How does a binder grip a surface made largely of small aliphatic side chains, interspersed with serines and flanked by charged residues? It has to balance nonpolar packing against the needs of polar groups that would otherwise face water. Here the surface belongs to a prophage protein, and the binder is a nanobody.

Target sequence: MEKVNIKVATVSVLSGISEIKKVATDYPSTWNDFPTAIYRTVNTPHFVDGSGEELQTKWSITIELYSKSSLTTIVNNIIEQFGDIGFTGTQRDANTADLKRVIIELSAIVDNKTKYVYSK

Starting nanobody: QVQLQESGGGLVQPGGSLRLSCAASGSTYRFNEMGWYRQAPGKQRELVAAIVLNGRTDYADSVKGRFTISRDNAKNTVYLQMNSLKPEDTAVYYCTAFLLLTLLEYWGQGTQVTVSS

Folding the sequences together gives this model.
């Protein structure tokens, strides 16, 4: 059974927000594009059946947003879209000396057969 | 029932070009992402290119500058223009479509691309 691909979901949300200039998994060597979103996903088995099939997967998503201006609208949009598919978590301001930064951390348990998403 | 149908694969000489097409039928939904994966014999399936609804694209490093993905939202169709083909591009190419709201990912049956002199 194929796992639900939350990495594709994350890219789909972030790349679909036109206000975000750049979406990447790696920090850029030069910071030319703002706003920039840097994301990472982690998955671990949550429930594996007796035949070794991973029926449920825990996904964690970390999104770092960088900008010279306010990120509030972008953050609210991200949280709303992930909330619509059942992911919940926290956001925090984590400004650097030169840039505004918001860190968003989201998680859920995803059923790979039914596609249901559970916040635990 | 959503179905994805690929076309345009075949045999081509190194340096040649192919254009793959994939039409989605059976859905009134706009897919958040459409794309192409490939699998060569003995290798794992890998992303080749993806395109989201607003036109943003992503490419594997191995194909950047040679391949171009595009989509026609009115036809629910995604294309892959493959130029400067190399023997390393030989694989089965799979069309994909992803619907964010339901987390459903759809796959075509695949089309063979063979680059051989």
């Amino acid at each position: 059974m194929e796992k639900v691909n939350i990495k594709v979901a994350t890219v789909s949300v972030l790349s679909g927000i036109s206000e975000i200039k750049k979406v990447a998994t790696d920090y850029p060597s030069t910071w030319n594009d703002f706003p920039t979103a840097i994301y990472r996903t982690v998955n671990t088995p949550h429930f594996v059946d007796g035949s070794g099939e991973e029926l449920q997967t825990k996904w964690s998503i970390t999104i770092e947003l960088y900008s010279k201006s306010s990120l509030t609208t972008i953050v609210n949009n991200i949280i709303e879209q992930f909330g619509d598919i059942g992911f919940t978590g926290t956001q925090r301001d984590a400004n650097t000396a030169d840039l505004k930064r918001v860190i968003i951390e989201l998680s859920a348990i995803v059923d790979n057969k039914t596609k249901y998403v559970y916040s635990k | 029932q959503v179905q994805l149908q690929e076309s345009g694969g075949g045999l081509v000489q190194p340096g040649g070009s192919l254009r793959l097409s994939c039409a989605a039928s059976g859905s009134t939904y706009r897919f958040n992402e459409m794309g192409w994966y490939r699998q060569a014999p003995g290798k794992q399936r890998e992303l080749v290119a993806a395109i989201v609804l607003n036109g943003r694209t992503d490419y594997a490093d191995s194909v950047k500058g040679r391949f171009t993905i595009s989509r026609d939202n009115a036809k629910n169709t995604v294309y892959l223009q493959m130029n400067s083909l190399k023997p390393e591009d030989t694989a089965v190419y799979y069309c994909t479509a992803f619907l964010l709201l339901t987390l459903l990912e759809y796959w075509g049956q695949g089309t063979q691309v063979t680059v051989s002199s």

Residues are numbered sequentially along each chain, without an antibody numbering scheme. Every structure and outcome here comes from a prediction, and none has been measured. All mutations are in the nanobody, and each variant is built on and compared with the current lead, initially the starting design.

## Variant 1

What do p.Thr102Gln and p.Leu103Ile do in CDR3? They make a much poorer predicted binder, with no reliable placement on the target. In the lead, Thr102 only grazes target Lys115, while Leu103 packs against target Val4 and Ile6. Isoleucine branches closer to the backbone and may fit there less well, although the two mutations cannot be separated.

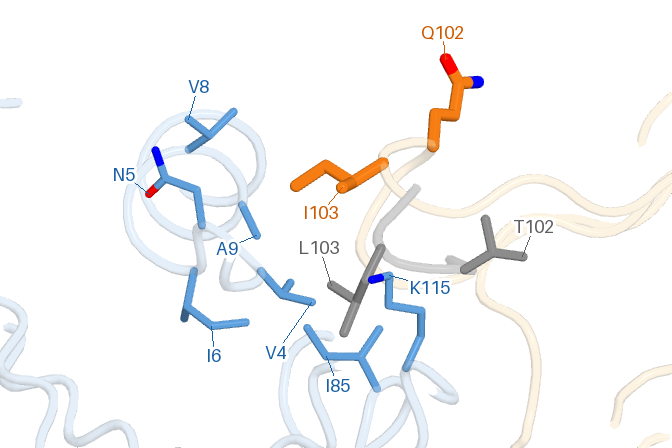
Close-up of p.Leu103Ile and p.Thr102Gln with target Val4, Ile6 and Lys115, showing old side chains in gray, new ones in orange and target residues in blue. Only one of the repeated predictions is pictured each time, with dashes for its possible hydrogen bonds; the text follows the consensus of the predictions, so the two can differ.

## Variant 2

How does CDR3 fare with p.Phe98Asp, p.Leu100Ala and p.Glu105Tyr? Affinity is expected to fall sharply, and the binding mode becomes uncertain. Phe98 normally covers target Val8 and Ala9, and Leu100 meets Ala9, Val13 and Ile85; Glu105 is peripheral. Adding charge and removing bulk probably both undermine this nonpolar patch.

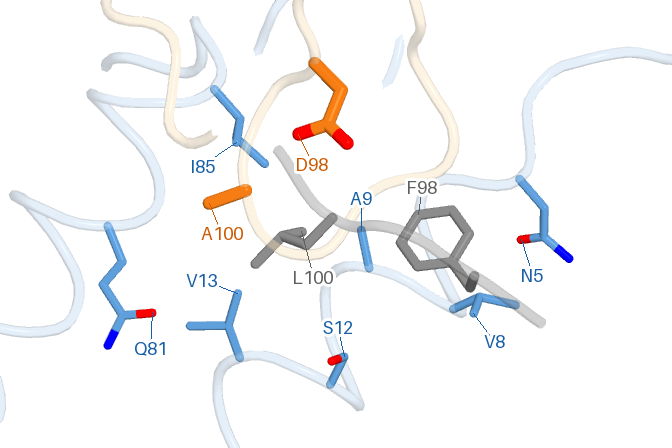
Mutations p.Leu100Ala and p.Phe98Asp with target Val8, Ala9, Val13 and Ile85.

## Variant 3

Suppose p.Arg56Lys in CDR2 accompanies p.Phe98Asn and p.Leu101Phe: what follows? The modelled interaction gets far weaker, leaving no dependable pose. The lead's Arg56 hydrogen-bonds to the backbone of target Ser15 and Ile20, an arrangement lysine may not reproduce with its single amino group. Losing the Phe98 ring could also matter, whereas Leu101 only brushes target Ile85.

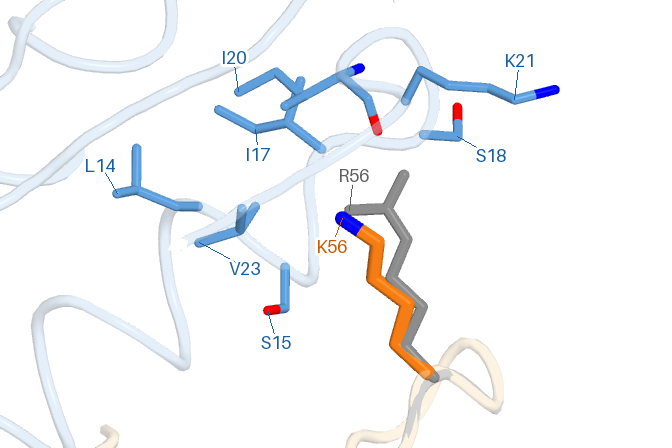
Mutation p.Arg56Lys, overlaid on the lead's pose, with target Ser15 and Ile20.

## Variant 4

What about p.Val52His in CDR2 with p.Leu104Asp in CDR3? By the model, this variant is much less likely to bind, and it cannot be docked with confidence. Val52 had rested on target Ser15, and Leu104 against target Lys115. Histidine might be awkward in valine's place, but this pair alone cannot assign the loss.

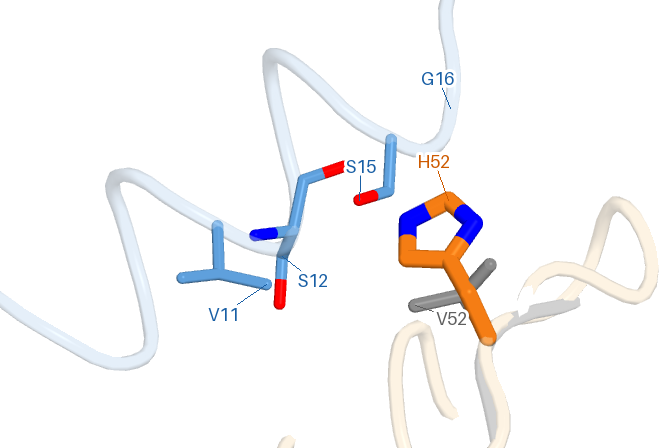
Mutation p.Val52His, superimposed on the lead's pose, with target Ser12, Ser15 and Gly16.

## Variant 5

What happens with p.Leu100Ile, p.Leu101Gln and p.Leu104Asp? The combination is predicted to be advantageous and becomes the current lead. Asp104 forms a salt bridge with target Lys115, where leucine could only pack. Ile100 keeps the contact with target Val13, trading Ala9 and Ile85 for Ser12, and Gln101 has no lasting contact.

Charge pairing is a plausible contributor, though it is not isolated. Since Asp104 is accommodated here, His52 becomes the likelier problem in variant 4.

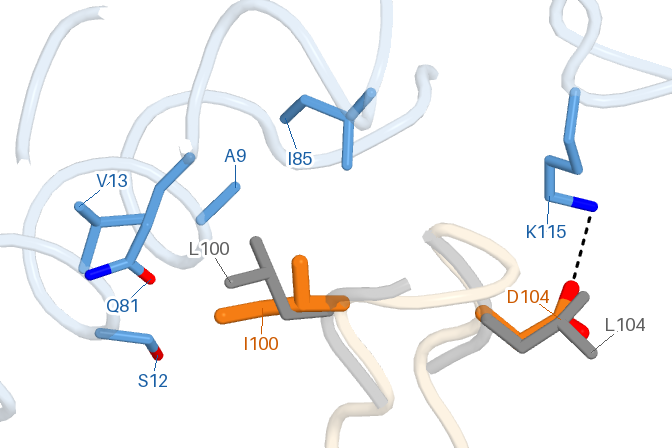
Mutations p.Leu100Ile and p.Leu104Asp with target Ser12, Val13 and Lys115.

## Variant 6

How do p.Asn54Asp, p.Arg56Lys and p.Leu103Pro compare with this lead? They are predicted to be severely damaging, and no clear complex emerges. The lead's Asn54 hydrogen-bonds to the backbone of target Ser15 and Gly16, and aspartate lacks its donor group. Arg56's backbone bonds and Leu103's packing are also at stake.

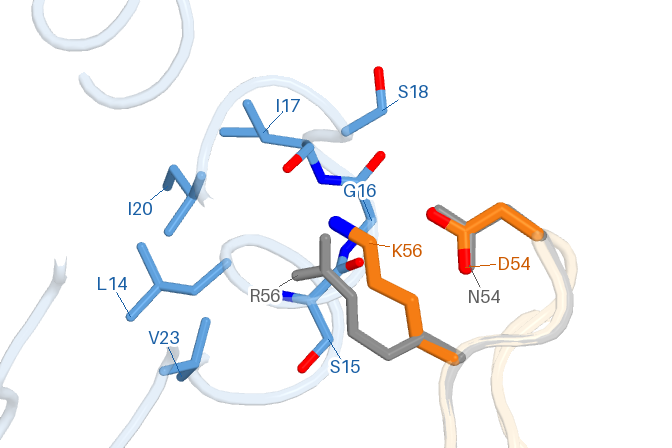
Mutations p.Arg56Lys and p.Asn54Asp, laid over the lead's pose, with target Ser15, Gly16 and Ile20.

## Variant 7

What is the effect of p.Asp104Glu with p.Glu105Lys? Predicted affinity drops steeply, and the pose is unresolved. In the current lead, Asp104 pairs with target Lys115 and Glu105 hydrogen-bonds to target Asn5. Lengthening one acid may misalign the salt bridge, while reversing its neighbour's charge may make the loop less welcome near Lys115.

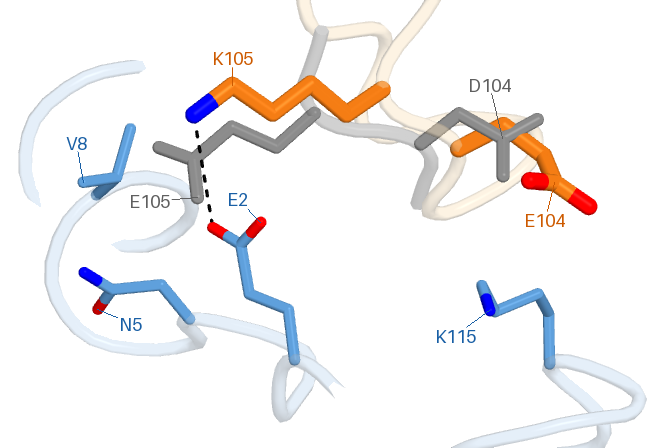
Mutations p.Glu105Lys and p.Asp104Glu with target Asn5 and Lys115.

## Variant 8

Where do p.Val52Leu and p.Thr102Gln leave the design? They are predicted to be tolerated, with about the same outcome, so the lead stays. Leu52 reaches target Ser12 as well as Ser15, and Gln102, like threonine, just skims target Lys115. Extra contact evidently need not help. This tolerance also points toward Ile103 as the trouble in variant 1.

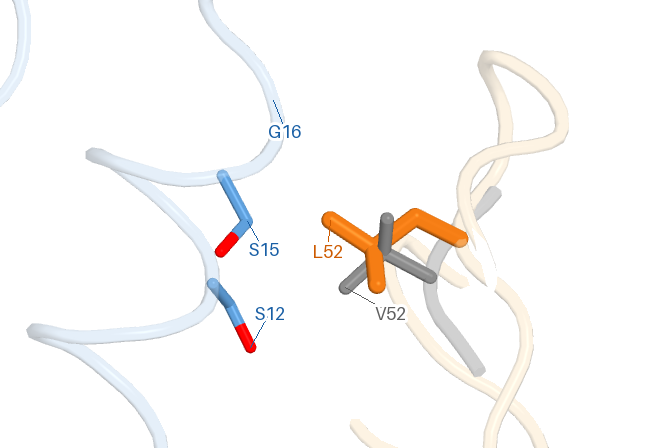
Mutation p.Val52Leu with target Ser12, Ser15 and Gly16.

## Variant 9

What comes of p.Asn54Ser, p.Phe98Leu and p.Leu103Asp? The result is a far poorer predicted binder without a settled orientation. Serine may be too short for Asn54's backbone bonds, and leucine offers less surface than Phe98. Asp103 would bring a charge to target Val4 and Ile6, which cannot compensate for its lost water.

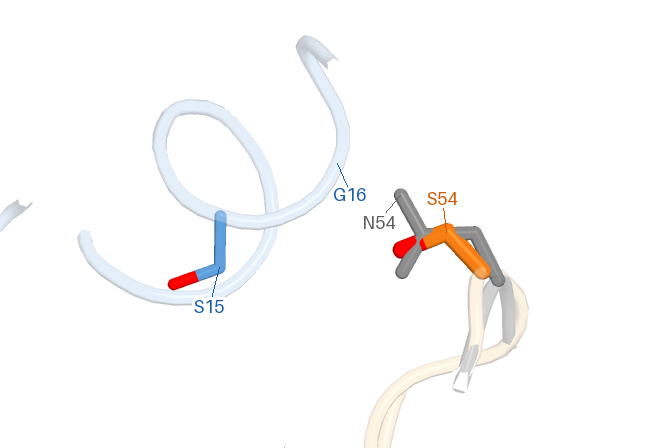
Mutation p.Asn54Ser, placed on the lead's pose, with target Ser15 and Gly16.

## Variant 10

How does the model treat p.Val52Ser, p.Arg56Lys and p.Phe98Tyr? It finds binding much less likely and gives no trustworthy arrangement. Val52 and Arg56 both lean on target Ser15, so that region is disturbed from two sides. Tyrosine also adds a hydroxyl to the ring that lay against target Val8 and Ala9. Any of these could contribute.

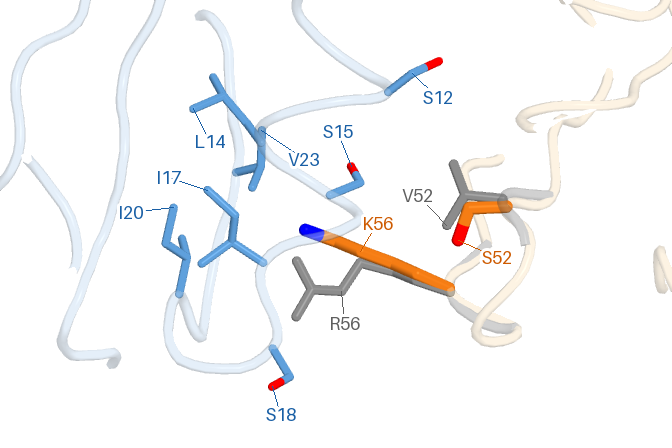
Mutations p.Arg56Lys and p.Val52Ser, overlaid on the lead's pose, with target Ser15 and Ile20.

## Variant 11

And p.Phe98Tyr together with p.Thr102Val and p.Leu103Glu? The modelled interaction weakens greatly, with no convincing pose. Thr102 has little contact to lose, so suspicion falls on the other positions. Both add polarity where the lead meets the hydrocarbon of target Val4, Ile6, Val8 and Ala9.

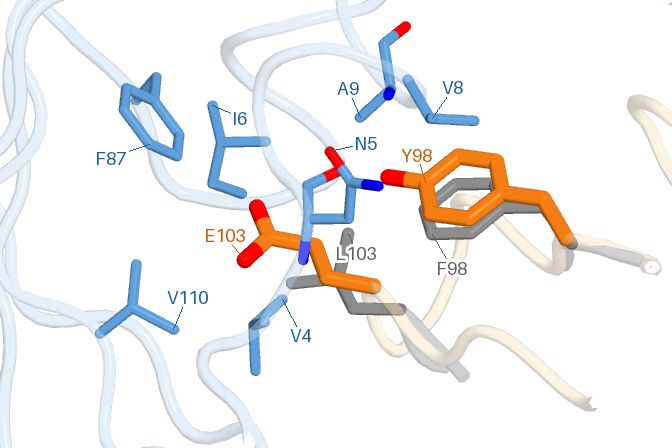
Mutations p.Leu103Glu and p.Phe98Tyr, superimposed on the lead's pose, with target Val4, Ile6, Val8 and Ala9.

## Variant 12

What do p.Leu103Lys and p.Asp104Glu bring? They are expected to reduce affinity greatly, and the nanobody's position becomes doubtful. A positive charge seems no better suited than a negative one to target Val4 and Ile6. Glu104 could in principle still pair with target Lys115, but it does not rescue this variant.

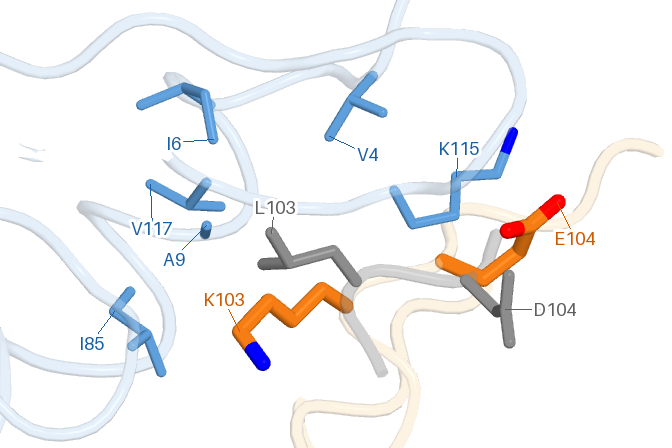
Mutations p.Leu103Lys and p.Asp104Glu with target Val4, Ile6 and Lys115.

## Variant 13

What if p.Phe98Trp is paired with p.Asp104Ile? The pair is predicted to be highly damaging, yielding no credible complex. Isoleucine cannot make the salt bridge to target Lys115, and tryptophan may crowd target Val8 and Ala9. The starting design docks with a nonpolar residue at 104, which casts some suspicion on the larger ring.

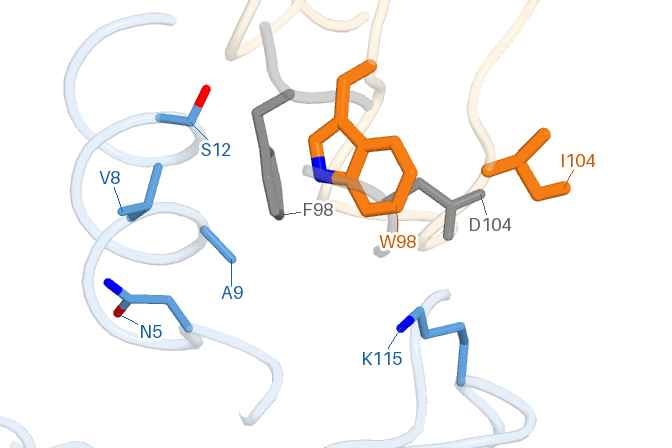
Mutations p.Phe98Trp and p.Asp104Ile with target Val8, Ala9 and Lys115.

## Variant 14

How do p.Glu33Leu in CDR1 and p.Glu105Thr in CDR3 perform? They give a better predicted binder, which takes over as the current lead. Glu33's hydrogen bond to target Ser12 gives way to Leu33's glancing contact with Val11 and Ser12. Thr105 loses the bond to target Asn5 and only brushes Glu2, while Ile100 leaves target Ser12.

These contacts do not explain the gain. One possibility is that holding a charge near target Val11 costs more than Glu33's hydrogen bond repays.

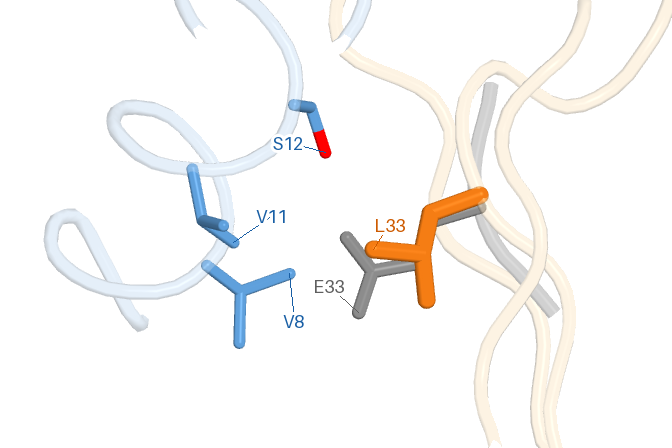
Mutation p.Glu33Leu with target Val8, Val11 and Ser12.

## Variant 15

What follows from p.Leu33Gly, p.Leu103Ile and p.Asp104Leu? Binding becomes far less likely by the model, which settles on no firm pose. Glycine removes the side chain facing target Val11 and Ser12, and Leu104 forfeits the salt bridge to Lys115. Ile103 again accompanies a large loss, consistent with target Val4 and Ile6 preferring leucine's shape.

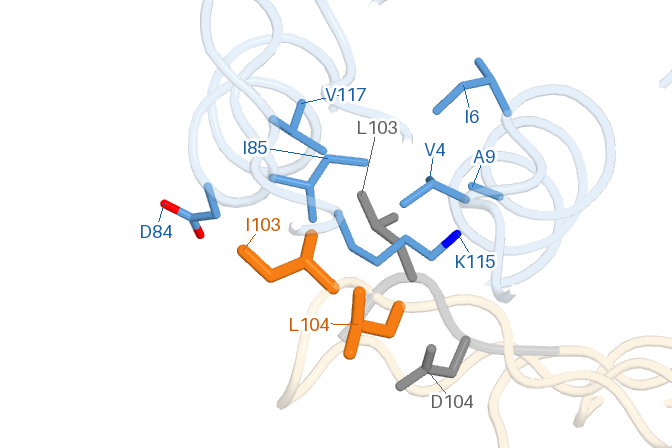
Mutations p.Leu103Ile and p.Asp104Leu with target Val4, Ile6 and Lys115.

## Variant 16

How about p.Leu103Val with p.Thr105Ser? The modelled interaction is much weaker. Val103 packs on target Ile85 and Val117 instead of Val4 and Ile6, and Ser105 has no persistent contact. Ile100 gains packing on target Ala9, and Asp104 on Lys115, without making up the loss. Because Thr105 was barely engaged, the likelier cause is valine's failure to fill leucine's place.

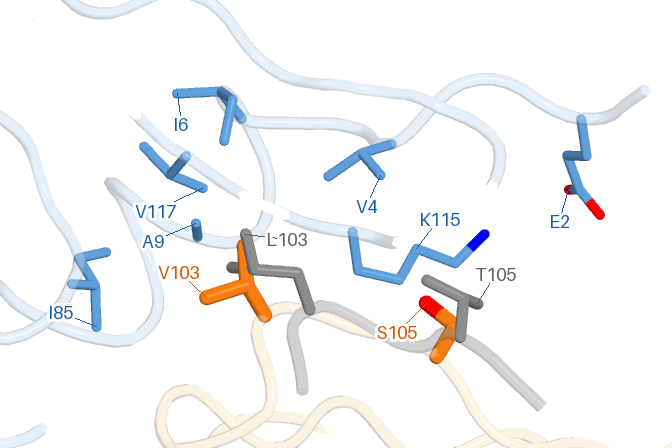
Mutations p.Leu103Val and p.Thr105Ser with target Glu2, Val4, Ile6, Ile85 and Val117.

## Variant 17

What do p.Leu33Ile and p.Thr105Glu do together? They are expected to enhance affinity, and this variant becomes the current lead. Ile33 packs against target Val11 and Ser12, which leucine only grazed. Glu105 restores the hydrogen bond to target Asn5, and Ile100 picks up Ala9. Either mutation could contribute. With Glu105 back, the progress since variant 5 traces to replacing Glu33 with isoleucine.

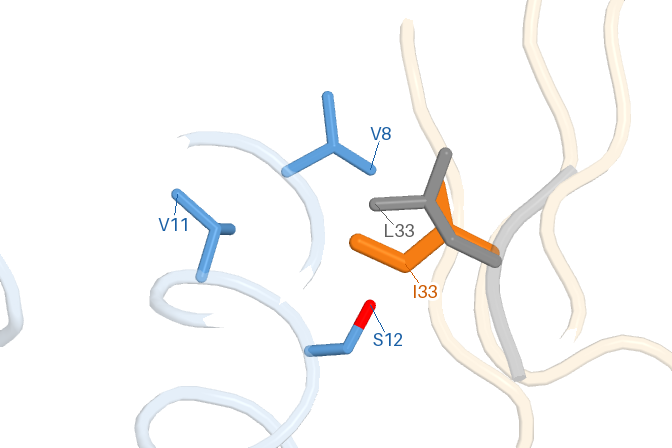
Mutation p.Leu33Ile with target Val8, Val11 and Ser12.

## Variant 18

What is the outcome of p.Arg56Trp and p.Thr102Trp? This is a much poorer predicted binder. Trp56 packs on target Ser15 and Val23 but loses arginine's hydrogen bonds to the Ser15 and Ile20 backbone. Trp102 remains at the fringe of target Lys115. Aromatic packing is apparently a poor substitute for those bonds, though Trp102 may share the blame.

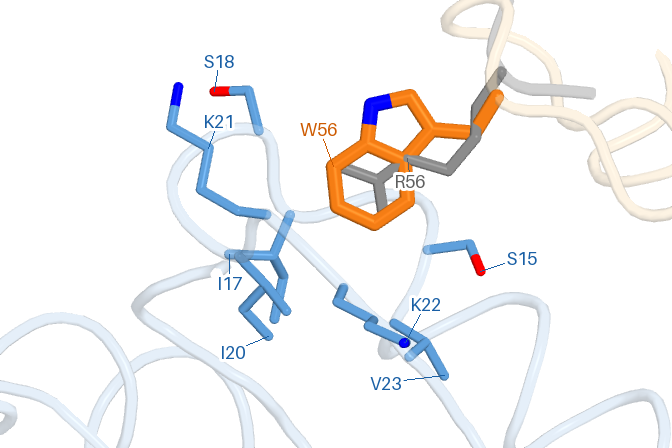
Mutation p.Arg56Trp with target Ser15, Ile20 and Val23.

## Variant 19

How do p.Ile33Leu and p.Glu105Trp fare? They are expected to reduce affinity sharply, and no reliable pose remains. The lead's Ile33 packing on target Val11 and Ser12 is altered, and the Glu105 carboxylate that bonds to Asn5 is removed. Leu33 was accommodated in variant 14, so bulky Trp105 is the stronger suspect.

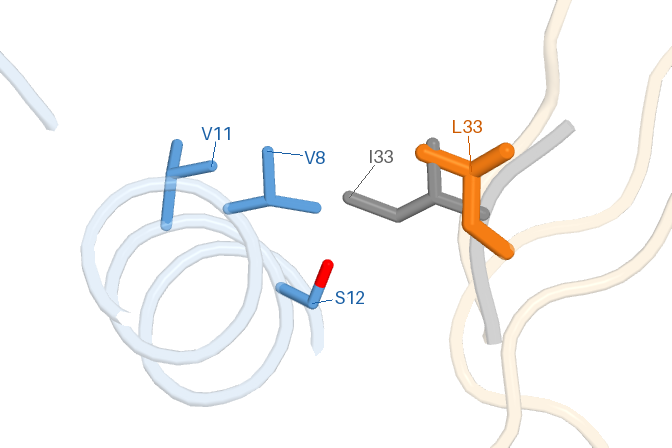
Mutation p.Ile33Leu with target Val8, Val11 and Ser12.

## The resulting design

Variant 17 is the best overall, a far better predicted binder than the start, with a confidently modelled interface. It carries p.Glu33Ile, p.Leu100Ile, p.Leu101Gln and p.Leu104Asp.

Final nanobody: QVQLQESGGGLVQPGGSLRLSCAASGSTYRFNIMGWYRQAPGKQRELVAAIVLNGRTDYADSVKGRFTISRDNAKNTVYLQMNSLKPEDTAVYYCTAFLIQTLDEYWGQGTQVTVSS

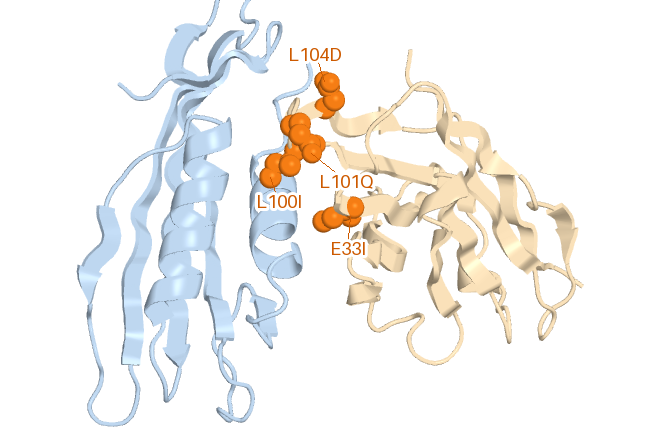
The whole final complex, with the target in pale blue, the nanobody in pale orange and side chains that differ from the start as orange spheres.

## What this target wants

The predictions favor a nonpolar centre with closely fitted shapes. Nanobody Ile33 packs on target Val11 and Ser12, Phe98 on Val8 and Ala9, Ile100 on Ala9 and Ile85, and Leu103 on Val4 and Ile6. Every variant that replaces Phe98 or Leu103 does much worse in the model, even with similar side chains, although each also carries other mutations.

Around this centre, the predictions favor specific polar partners: nanobody Asn54 and Arg56 for the target backbone at Ser15, with Arg56 also reaching Ile20, then Asp104 for Lys115 and Glu105 for Asn5. Position 52 accepts valine or leucine against target Ser15, and glutamine is accommodated at the lightly engaged positions 101 and 102.

The modelled results argue against charge at 33, 98 or 103, polar residues at 52, replacing Arg56, lengthening Asp104, and large aromatic or positive residues at 105. Since the mutations come in groups, these are inferences about what to avoid.